The binder covers a mostly helical surface of an Hpt domain-containing protein from Roseinatronobacter, where a cluster of leucines lies among charged and polar side chains.

Target sequence: MIAQLYEETRLDELLSLGGAELRDHFLADIQRCQAQLTQSMTFAASDQRQGLEQSRRVLHELRGISLTIGAAPLVKLCAEAEAYCDMGSLQDVIDRHADILTMCAALSDRISAHSAGLS

Starting minibinder, 73 residues: DFYNILRILKTAKKRGLAEKAAKFIVKNFPDLSVEEFEDILEQLLEDEGGSDDAEEFAKSALNDYLKERKKRQ

In silico complex, binder last:
């Protein structure tokens, strides 16, 4: 069994580089990705192919943000959902949507709380 | 990764942290090529209008990136 530490030191290091401005950029990007994903998943009911392609692009961006911040569980979940978009498996993406949004909210809360330590 | 790294570099430039930013990027983006890093710095220069501050930051960050990359080989 491999013990893995959550990447809090990566987020600390990242925000020490960019301060509040960088924190605010990432918070805005996460919020935008959440809204865009909900919008594209709703659109998939009307046009599955285009809705899945829009969802794929949002998930790819969200994965990149998560990787940058060090949110490994969200990276993994986004990569899984992105792959299901590529396969055309709408139901598998739907099944993961709530978990993705929950993780985004938790990540946003953690990034927001970090501002107390910025110098 | 291009956009996220660009954002890191832009905010680090404002804080004068070229070396620290370069080390962070080498450590946390090991699959990023030198060519890709150079492309990101060129985008930073374009976005900053080629200012003397941006030029100085980009040169310093590239030098520190290459130096750190060699240490980790």
């Amino acid at each position: 069994m491999i013990a893995q530490l959550y990447e809090e030191t990566r987020l600390d290091e990242l925000l020490s580089l960019g301060g509040a401005e960088l924190r605010d950029h990432f918070l805005a990007d996460i919020q935008r990705c959440q809204a865009q994903l909900t919008q594209s998943m709703t659109f998939a009911a009307s046009d599955q192919r285009q809705g899945l392609e829009q969802s794929r692009r949002v998930l790819h961006e969200l994965r990149g943000i998560s990787l940058t911040i060090g949110a490994a569980p969200l990276v993994k979940l986004c990569a899984e959902a992105e792959a299901y978009c590529d396969m055309g498996s709408l139901q598998d993406v739907i099944d993961r949507h709530a978990d993705i949004l929950t993780m985004c909210a938790a990540l946003s809360d953690r990034i927001s709380a970090h501002s107390a330590g910025l110098s | 990764d291009f956009y996220n790294i660009l954002r890191i570099l832009k905010t680090a430039k404002k804080r004068g942290l070229a070396e620290k930013a370069a080390k962070f990027i080498v450590k946390n983006f090991p699959d990023l090529s030198v060519e890709e890093f150079e492309d990101i710095l060129e985008q930073l220069l374009e976005d900053e209008g080629g200012s003397d501050d941006a030029e100085e930051f980009a040169k310093s960050a590239l030098n520190d990136y290459l130096k750190e990359r060699k240490k980790r080989q």

Every structure here, like every gain, loss or neutral effect, is computed rather than measured. Each variant is built on and compared with the reference, the best design so far, and substitutions carry forward only when a variant becomes the reference.

## Variant 1

The substitutions are p.Arg7Ser in helix 1 and p.Lys20Val, p.Ala21Pro and p.Phe24Arg in helix 2. Binder Arg7 meets target Leu22, His25 and Asp29, while the other three line the target's Arg10 to Leu17 stretch. What they produce is much weaker predicted binding. No reliable pose emerges; losing the aromatic ring or putting proline in a helix could be responsible.

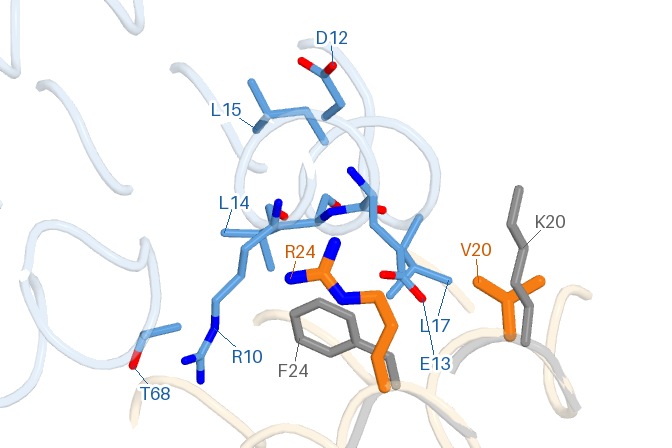
p.Phe24Arg and p.Lys20Val overlaid on the earlier pose, with old side chains gray, new ones orange, and target residues, including Arg10, Glu13 and Leu17, blue. In every panel, a dashed line is a polar contact in that particular model; only those that persist from model to model count as bonds in the text.

## Variant 2

In helix 2, p.Lys27Arg replaces a lysine salt-bridged to target Glu13. The computed outcome against the reference is a wash. Arginine keeps the bridge, so either cation apparently serves.

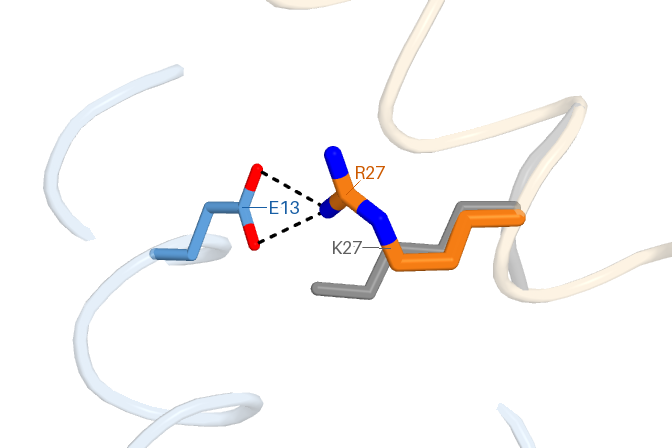
p.Lys27Arg beside target Glu13.

## Variant 3

Next, p.Asn28Asp charges a helix 2 residue that hydrogen-bonds to target Arg10. This would seem to leave predicted affinity lower. Aspartate gains a salt bridge to Arg10 but sits near target Glu13, whose repulsion may outweigh it.

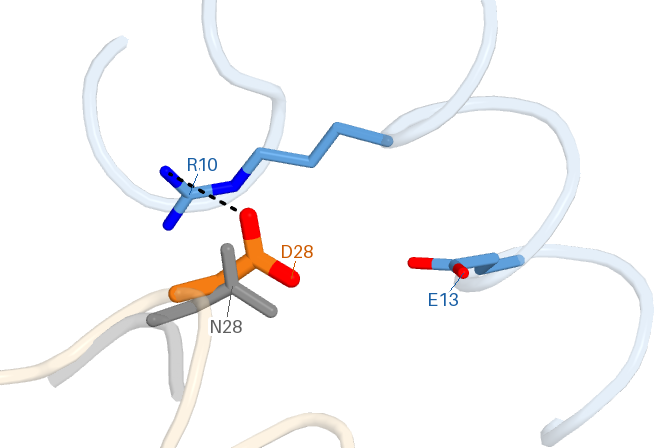
p.Asn28Asp with target Arg10 and Glu13.

## Variant 4

Here p.Asp1Trp, p.Arg7His and p.Thr11His alter the lightly engaged N-terminus, the partner of target Asp29, and a threonine against target Gly18, Glu21 and Leu22. Modelled binding suffers greatly. Binder His7 keeps only target His25, and binder His11 loses target Gly18, perhaps because a ring fits poorly there.

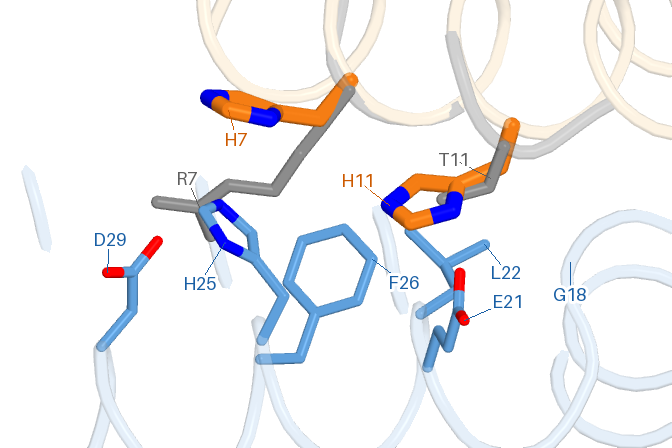
p.Thr11His and p.Arg7His near target Gly18, Glu21, Leu22 and His25.

## Variant 5

This variant combines p.Arg7Lys, p.Ile8Val, p.Arg15Leu and p.Lys20Ser. The old residues' target partners include, respectively, Asp29, Leu14, the Ser16 and Leu17 backbone, and Ser16. The set produces far weaker predicted binding. The Asp29 bridge survives, but binder positions 15 and 20 lose their hydrogen bonds, a plausible cost despite a new one from binder Thr11.

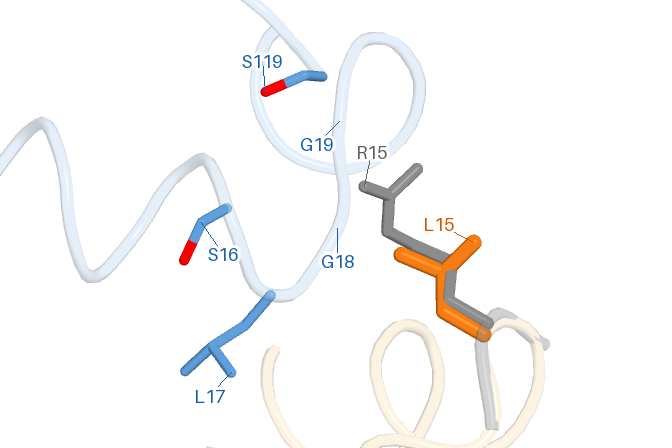
p.Arg15Leu beside target Ser16 through Gly19.

## Variant 6

Together, p.Asn4Ser, p.Ile8Gly, p.Arg15Asp and p.Asn28Asp replace the isoleucine against target Leu14 and residues hydrogen-bonded to target Gly64, Thr68, Ser16, Leu17 and Arg10. The computed outcome is a heavy loss. The binder cannot be placed reliably, though glycine may both remove packing and loosen helix 1.

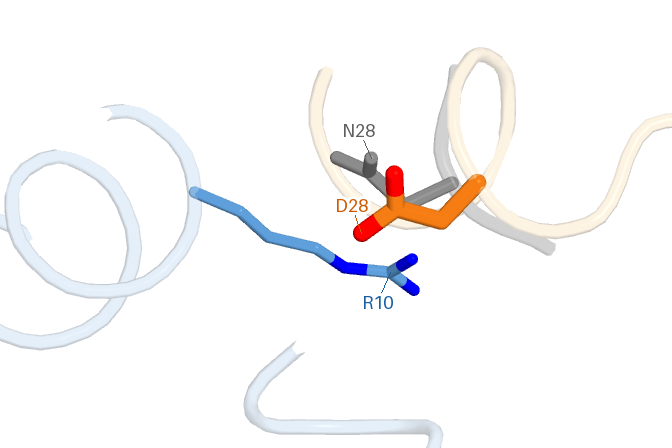
p.Asn28Asp overlaid on the earlier pose, near target Arg10.

## Variant 7

Alone, p.Arg7Ile removes an arginine that lies against target Leu22 and His25, pairs with target Asp29 and approaches target Arg32. Predicted affinity appears higher, and this becomes the reference. Isoleucine retains only the His25 contact. Relief of repulsion from Arg32, together with a compact nonpolar side chain, may be worth more than the salt bridge.

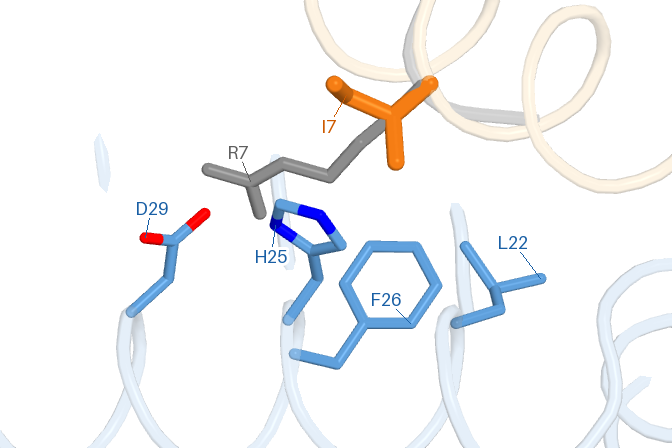
p.Arg7Ile among target Leu22, His25, Phe26 and Asp29.

## Variant 8

The set p.Lys14Ala, p.Arg15Leu, p.Leu17Met and p.Ala21Gly spans the binder's turn from helix 1 to helix 2, which salt-bridges target Glu21 and covers target Ser16 to Gly18. Expected binding suffers badly. No dependable pose results, and removal of the polar anchors is one possible cause.

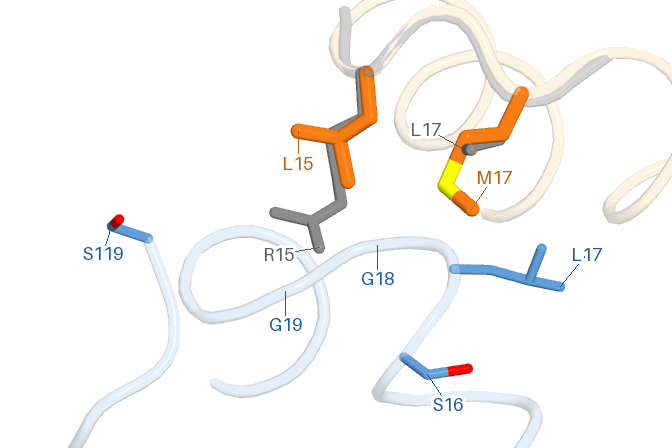
p.Arg15Leu and p.Leu17Met superposed on the earlier pose, by target Ser16 through Gly19.

## Variant 9

Here p.Asp1Glu, p.Ile7Tyr, p.Ala12Lys and p.Arg15Lys change the free N-terminus and helix 1 residues facing target His25, Leu17 and the backbone around Ser16. They yield much weaker modelled binding. The pose is uncertain; the larger residues at 7 and 12 might crowd the interface.

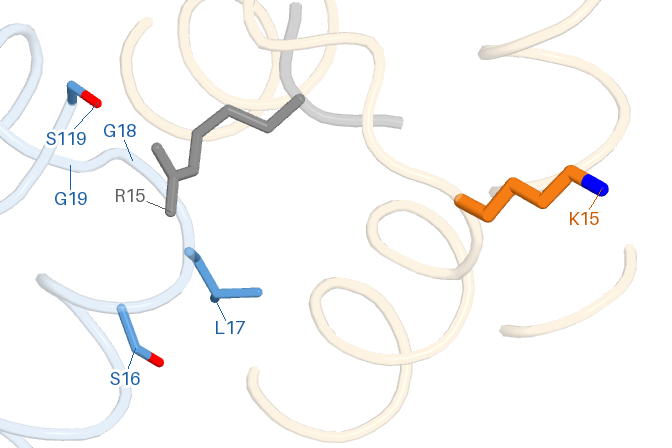
p.Arg15Lys laid onto the earlier pose, by target Ser16 through Gly19.

## Variant 10

The substitution p.Phe24Trp enlarges the ring against target Arg10, Glu13, Leu14 and Leu17, while p.Ser33Thr in a loop and p.Glu48Phe in helix 3 lie outside the interface. The predicted outcome is a gain, giving a new reference. Tryptophan keeps the same partners, and binder Arg15 now reaches target Gly19. Fuller coverage by the indole is a likely contributor, although it is not tested alone.

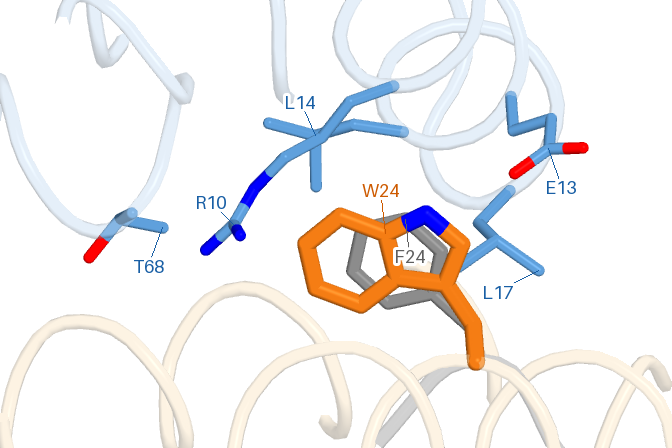
p.Phe24Trp against target Arg10, Glu13, Leu14 and Leu17.

## Variant 11

With p.Ile7Val, the side chain against target His25 shortens. This seems to leave computed affinity about where it was. Valine still reaches His25, suggesting that the extra carbon adds little.

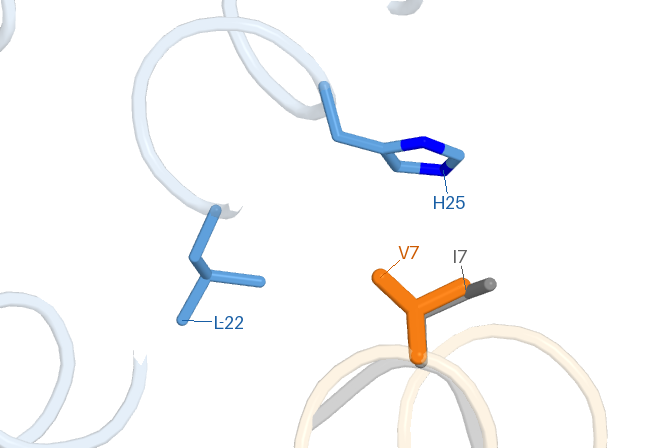
p.Ile7Val near target Leu22 and His25.

## Variant 12

Now p.Ile7Val joins p.Ile8Val, p.Ala12Met and p.Asn28His, at sites facing target His25, the Leu14 and Leu22 pair, Leu17 and Arg10. Predicted binding suffers severely. Methionine settles against target Leu17 and histidine bonds to target Glu13, but binder Asn4 loses its hydrogen bond to target Thr68. Added bulk may displace helix 1.

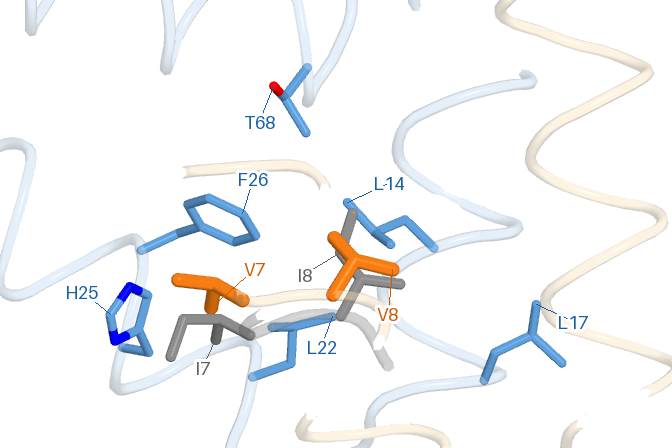
p.Ile8Val and p.Ile7Val among target Leu14, Leu22, His25 and Phe26.

## Variant 13

The substitutions are p.Asn4Pro, p.Ala12Leu and p.Phe29Met. The asparagine hydrogen-bonds to target Gly64 and Thr68, the alanine grazes target Leu17, and the loop phenylalanine rests on Thr68. What results is weaker computed binding. All three new residues make packing contacts, but proline lacks the asparagine's hydrogen bonds, which may explain part of the loss.

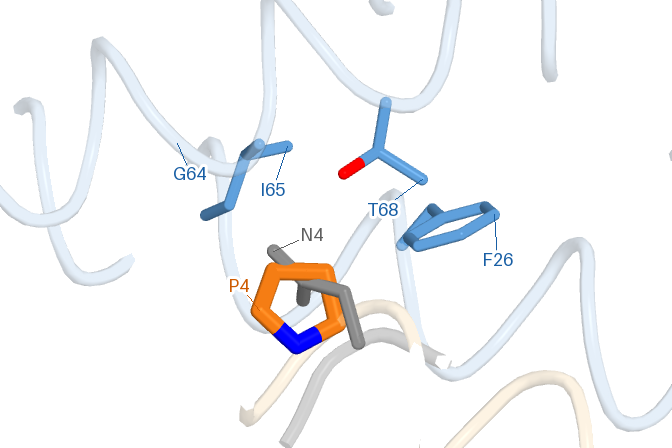
p.Asn4Pro by target Gly64, Ile65 and Thr68.

## Variant 14

In helix 2, p.Ala21Ile enlarges a residue that only brushes target Leu17. The modelled outcome is a large loss. Isoleucine gains no contact itself, while binder Tyr3 and Thr11 lose their packing against target His25 and Gly18. The branched side chain probably disturbs how the helices sit.

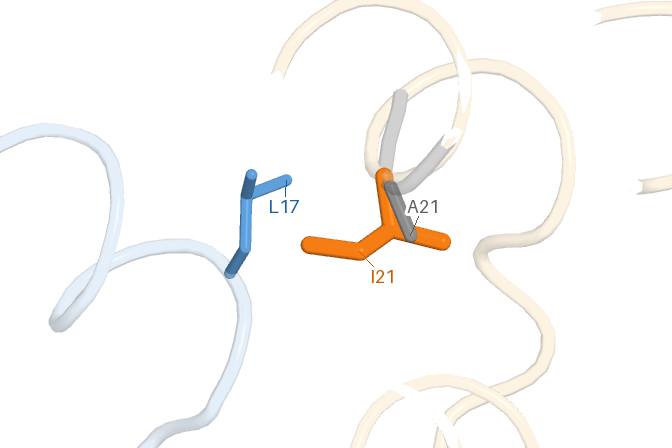
p.Ala21Ile beside target Leu17.

## Variant 15

The isomer swap p.Ile8Leu affects a residue against target Leu14 and Leu22. Predicted affinity seems essentially unchanged. Leucine trades target Leu22 for target Leu17, apparently an even exchange within the hydrophobic patch.

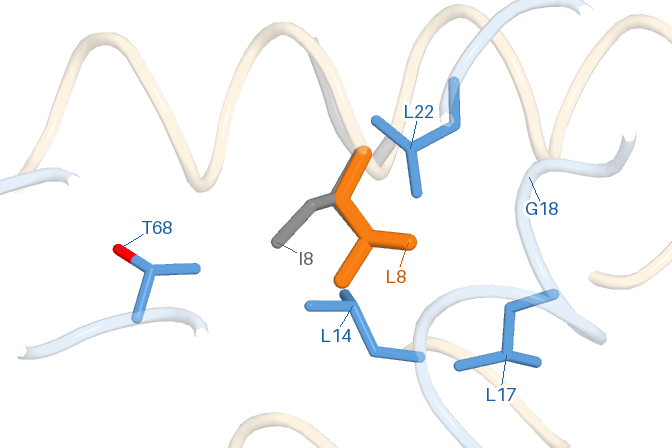
p.Ile8Leu among target Leu14, Leu17 and Leu22.

## Variant 16

This variant carries p.Asp1Ser, p.Arg15Gln, p.Leu17Lys and p.Tyr65Phe. Binder Arg15 bonds to the backbone of target Ser16 and Leu17, and the binder's loop Leu17 meets target Leu17; the other sites have little or no contact. Expected binding improves, and this becomes the reference. Glutamine keeps only target Gly18, while lysine preserves the leucine's packing and bonds to the Ser16 backbone. Its long stem and polar tip may serve both roles, though no substitution is isolated.

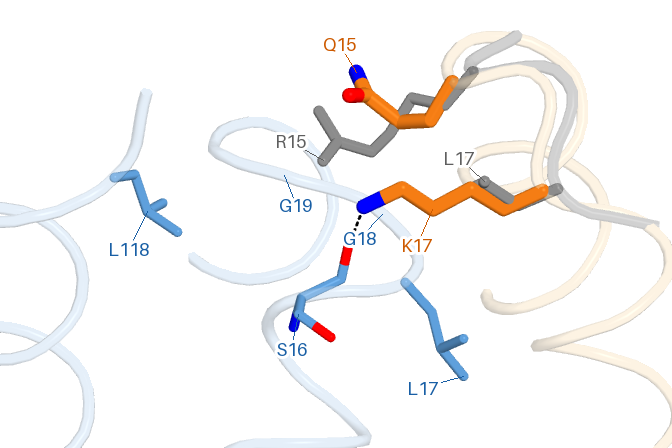
p.Arg15Gln and p.Leu17Lys along target Ser16 through Gly19.

## Variant 17

Here p.Tyr3Phe, p.Ile8Lys, p.Asn28Asp and p.Phe29Ile alter residues that hydrogen-bond to target His25 and Arg10 or pack against target Leu14, Leu22 and Thr68. They produce far weaker predicted binding. No convincing pose remains; burying lysine among leucines is one suspect, and aspartate at 28 is already unfavorable alone.

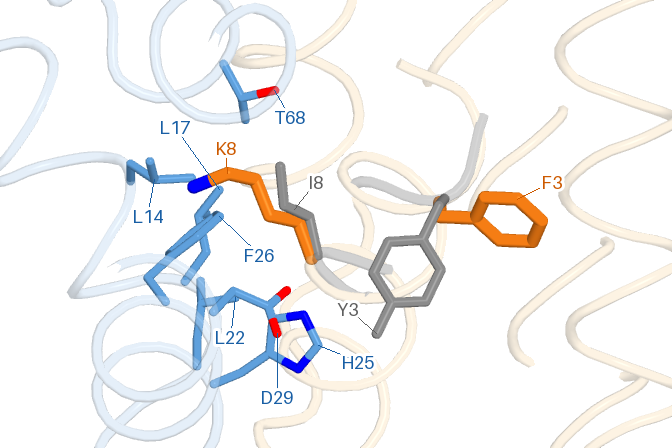
p.Tyr3Phe and p.Ile8Lys overlaid on the earlier pose, near target Leu14, Leu22 and His25.

## Variant 18

Late in helix 1, p.Gln15Phe replaces the residue against target Gly18. The computed outcome is a steep loss. Phenylalanine still touches Gly18, so the contacts do not explain it.

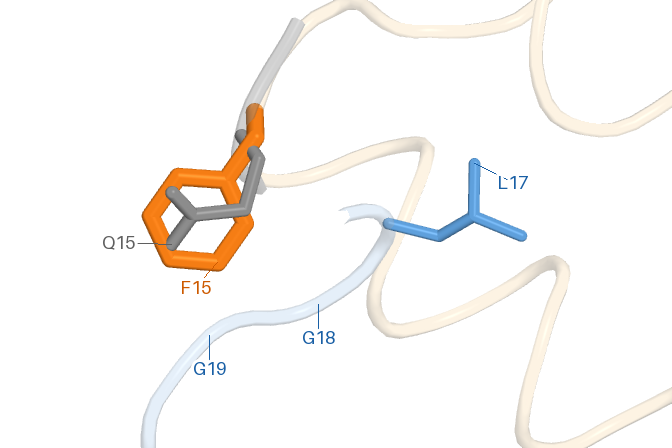
p.Gln15Phe by target Leu17, Gly18 and Gly19.

## Variant 19

The substitutions p.Lys17Arg, p.Lys20Arg and p.Ala21Ile all border target Leu17, with binder Lys17 also bonding to target Ser16. They appear to leave predicted affinity much lower. All three new residues pack against that leucine, but the Ser16 bond disappears, as does binder Asn4's bond to target Thr68. Isoleucine at 21, costly alone, probably contributes.

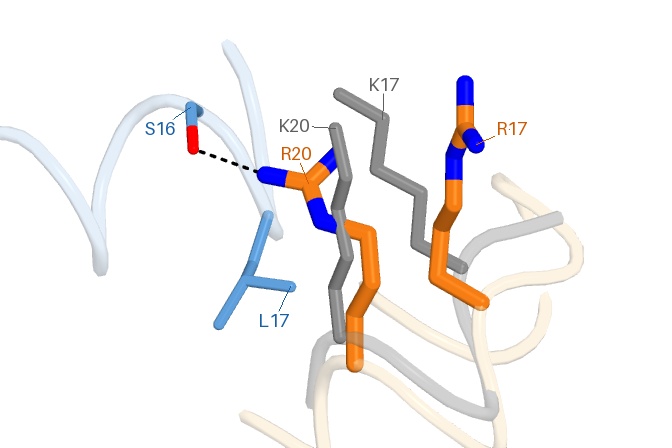
p.Lys17Arg and p.Lys20Arg near target Ser16 and Leu17.

## The resulting design

Variant 16 is the best overall, with far better predicted binding than the start. It carries p.Asp1Ser, p.Arg7Ile, p.Arg15Gln, p.Leu17Lys, p.Phe24Trp, p.Ser33Thr, p.Glu48Phe and p.Tyr65Phe.

Final sequence: SFYNILIILKTAKKQGKAEKAAKWIVKNFPDLTVEEFEDILEQLLEDFGGSDDAEEFAKSALNDFLKERKKRQ

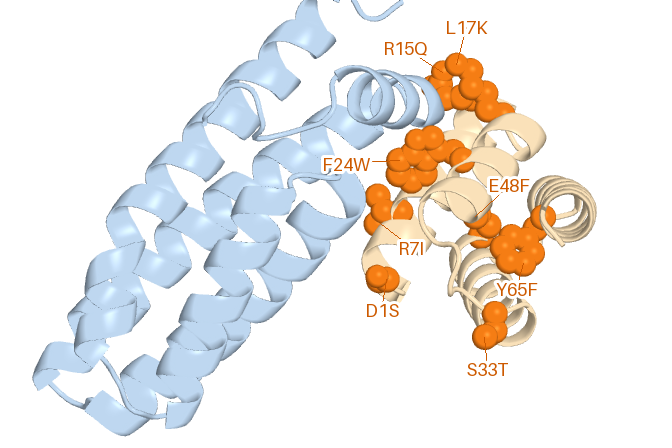
The whole final complex, target pale blue and binder pale orange, with side chains that differ from the start as orange spheres.

The predictions favor a nonpolar center over target Leu14, Leu17, Leu22 and His25. On the binder, that means isoleucine or valine at 7, isoleucine or leucine at 8, a large aromatic at 24 and a small alanine at 21.

Around it, the favored design keeps a polar rim. Binder Tyr3 bonds to target His25, binder Asn4 to target Gly64 and Thr68, binder Lys17 to target Ser16, and binder Asn28 to target Arg10, while binder Lys14 pairs with target Glu21. Binder Thr11, Gln15 and Phe29 add packing. Most of these sites change only in combinations, so their individual weight is uncertain.

The predictions most clearly disfavor isoleucine at 21, phenylalanine at 15 and aspartate at 28. Proline or glycine in the contacting helices, and charge at 8 or 24, appear only in losing combinations. An added contact or salt bridge does not ensure a predicted gain, particularly when a like charge sits nearby on the target.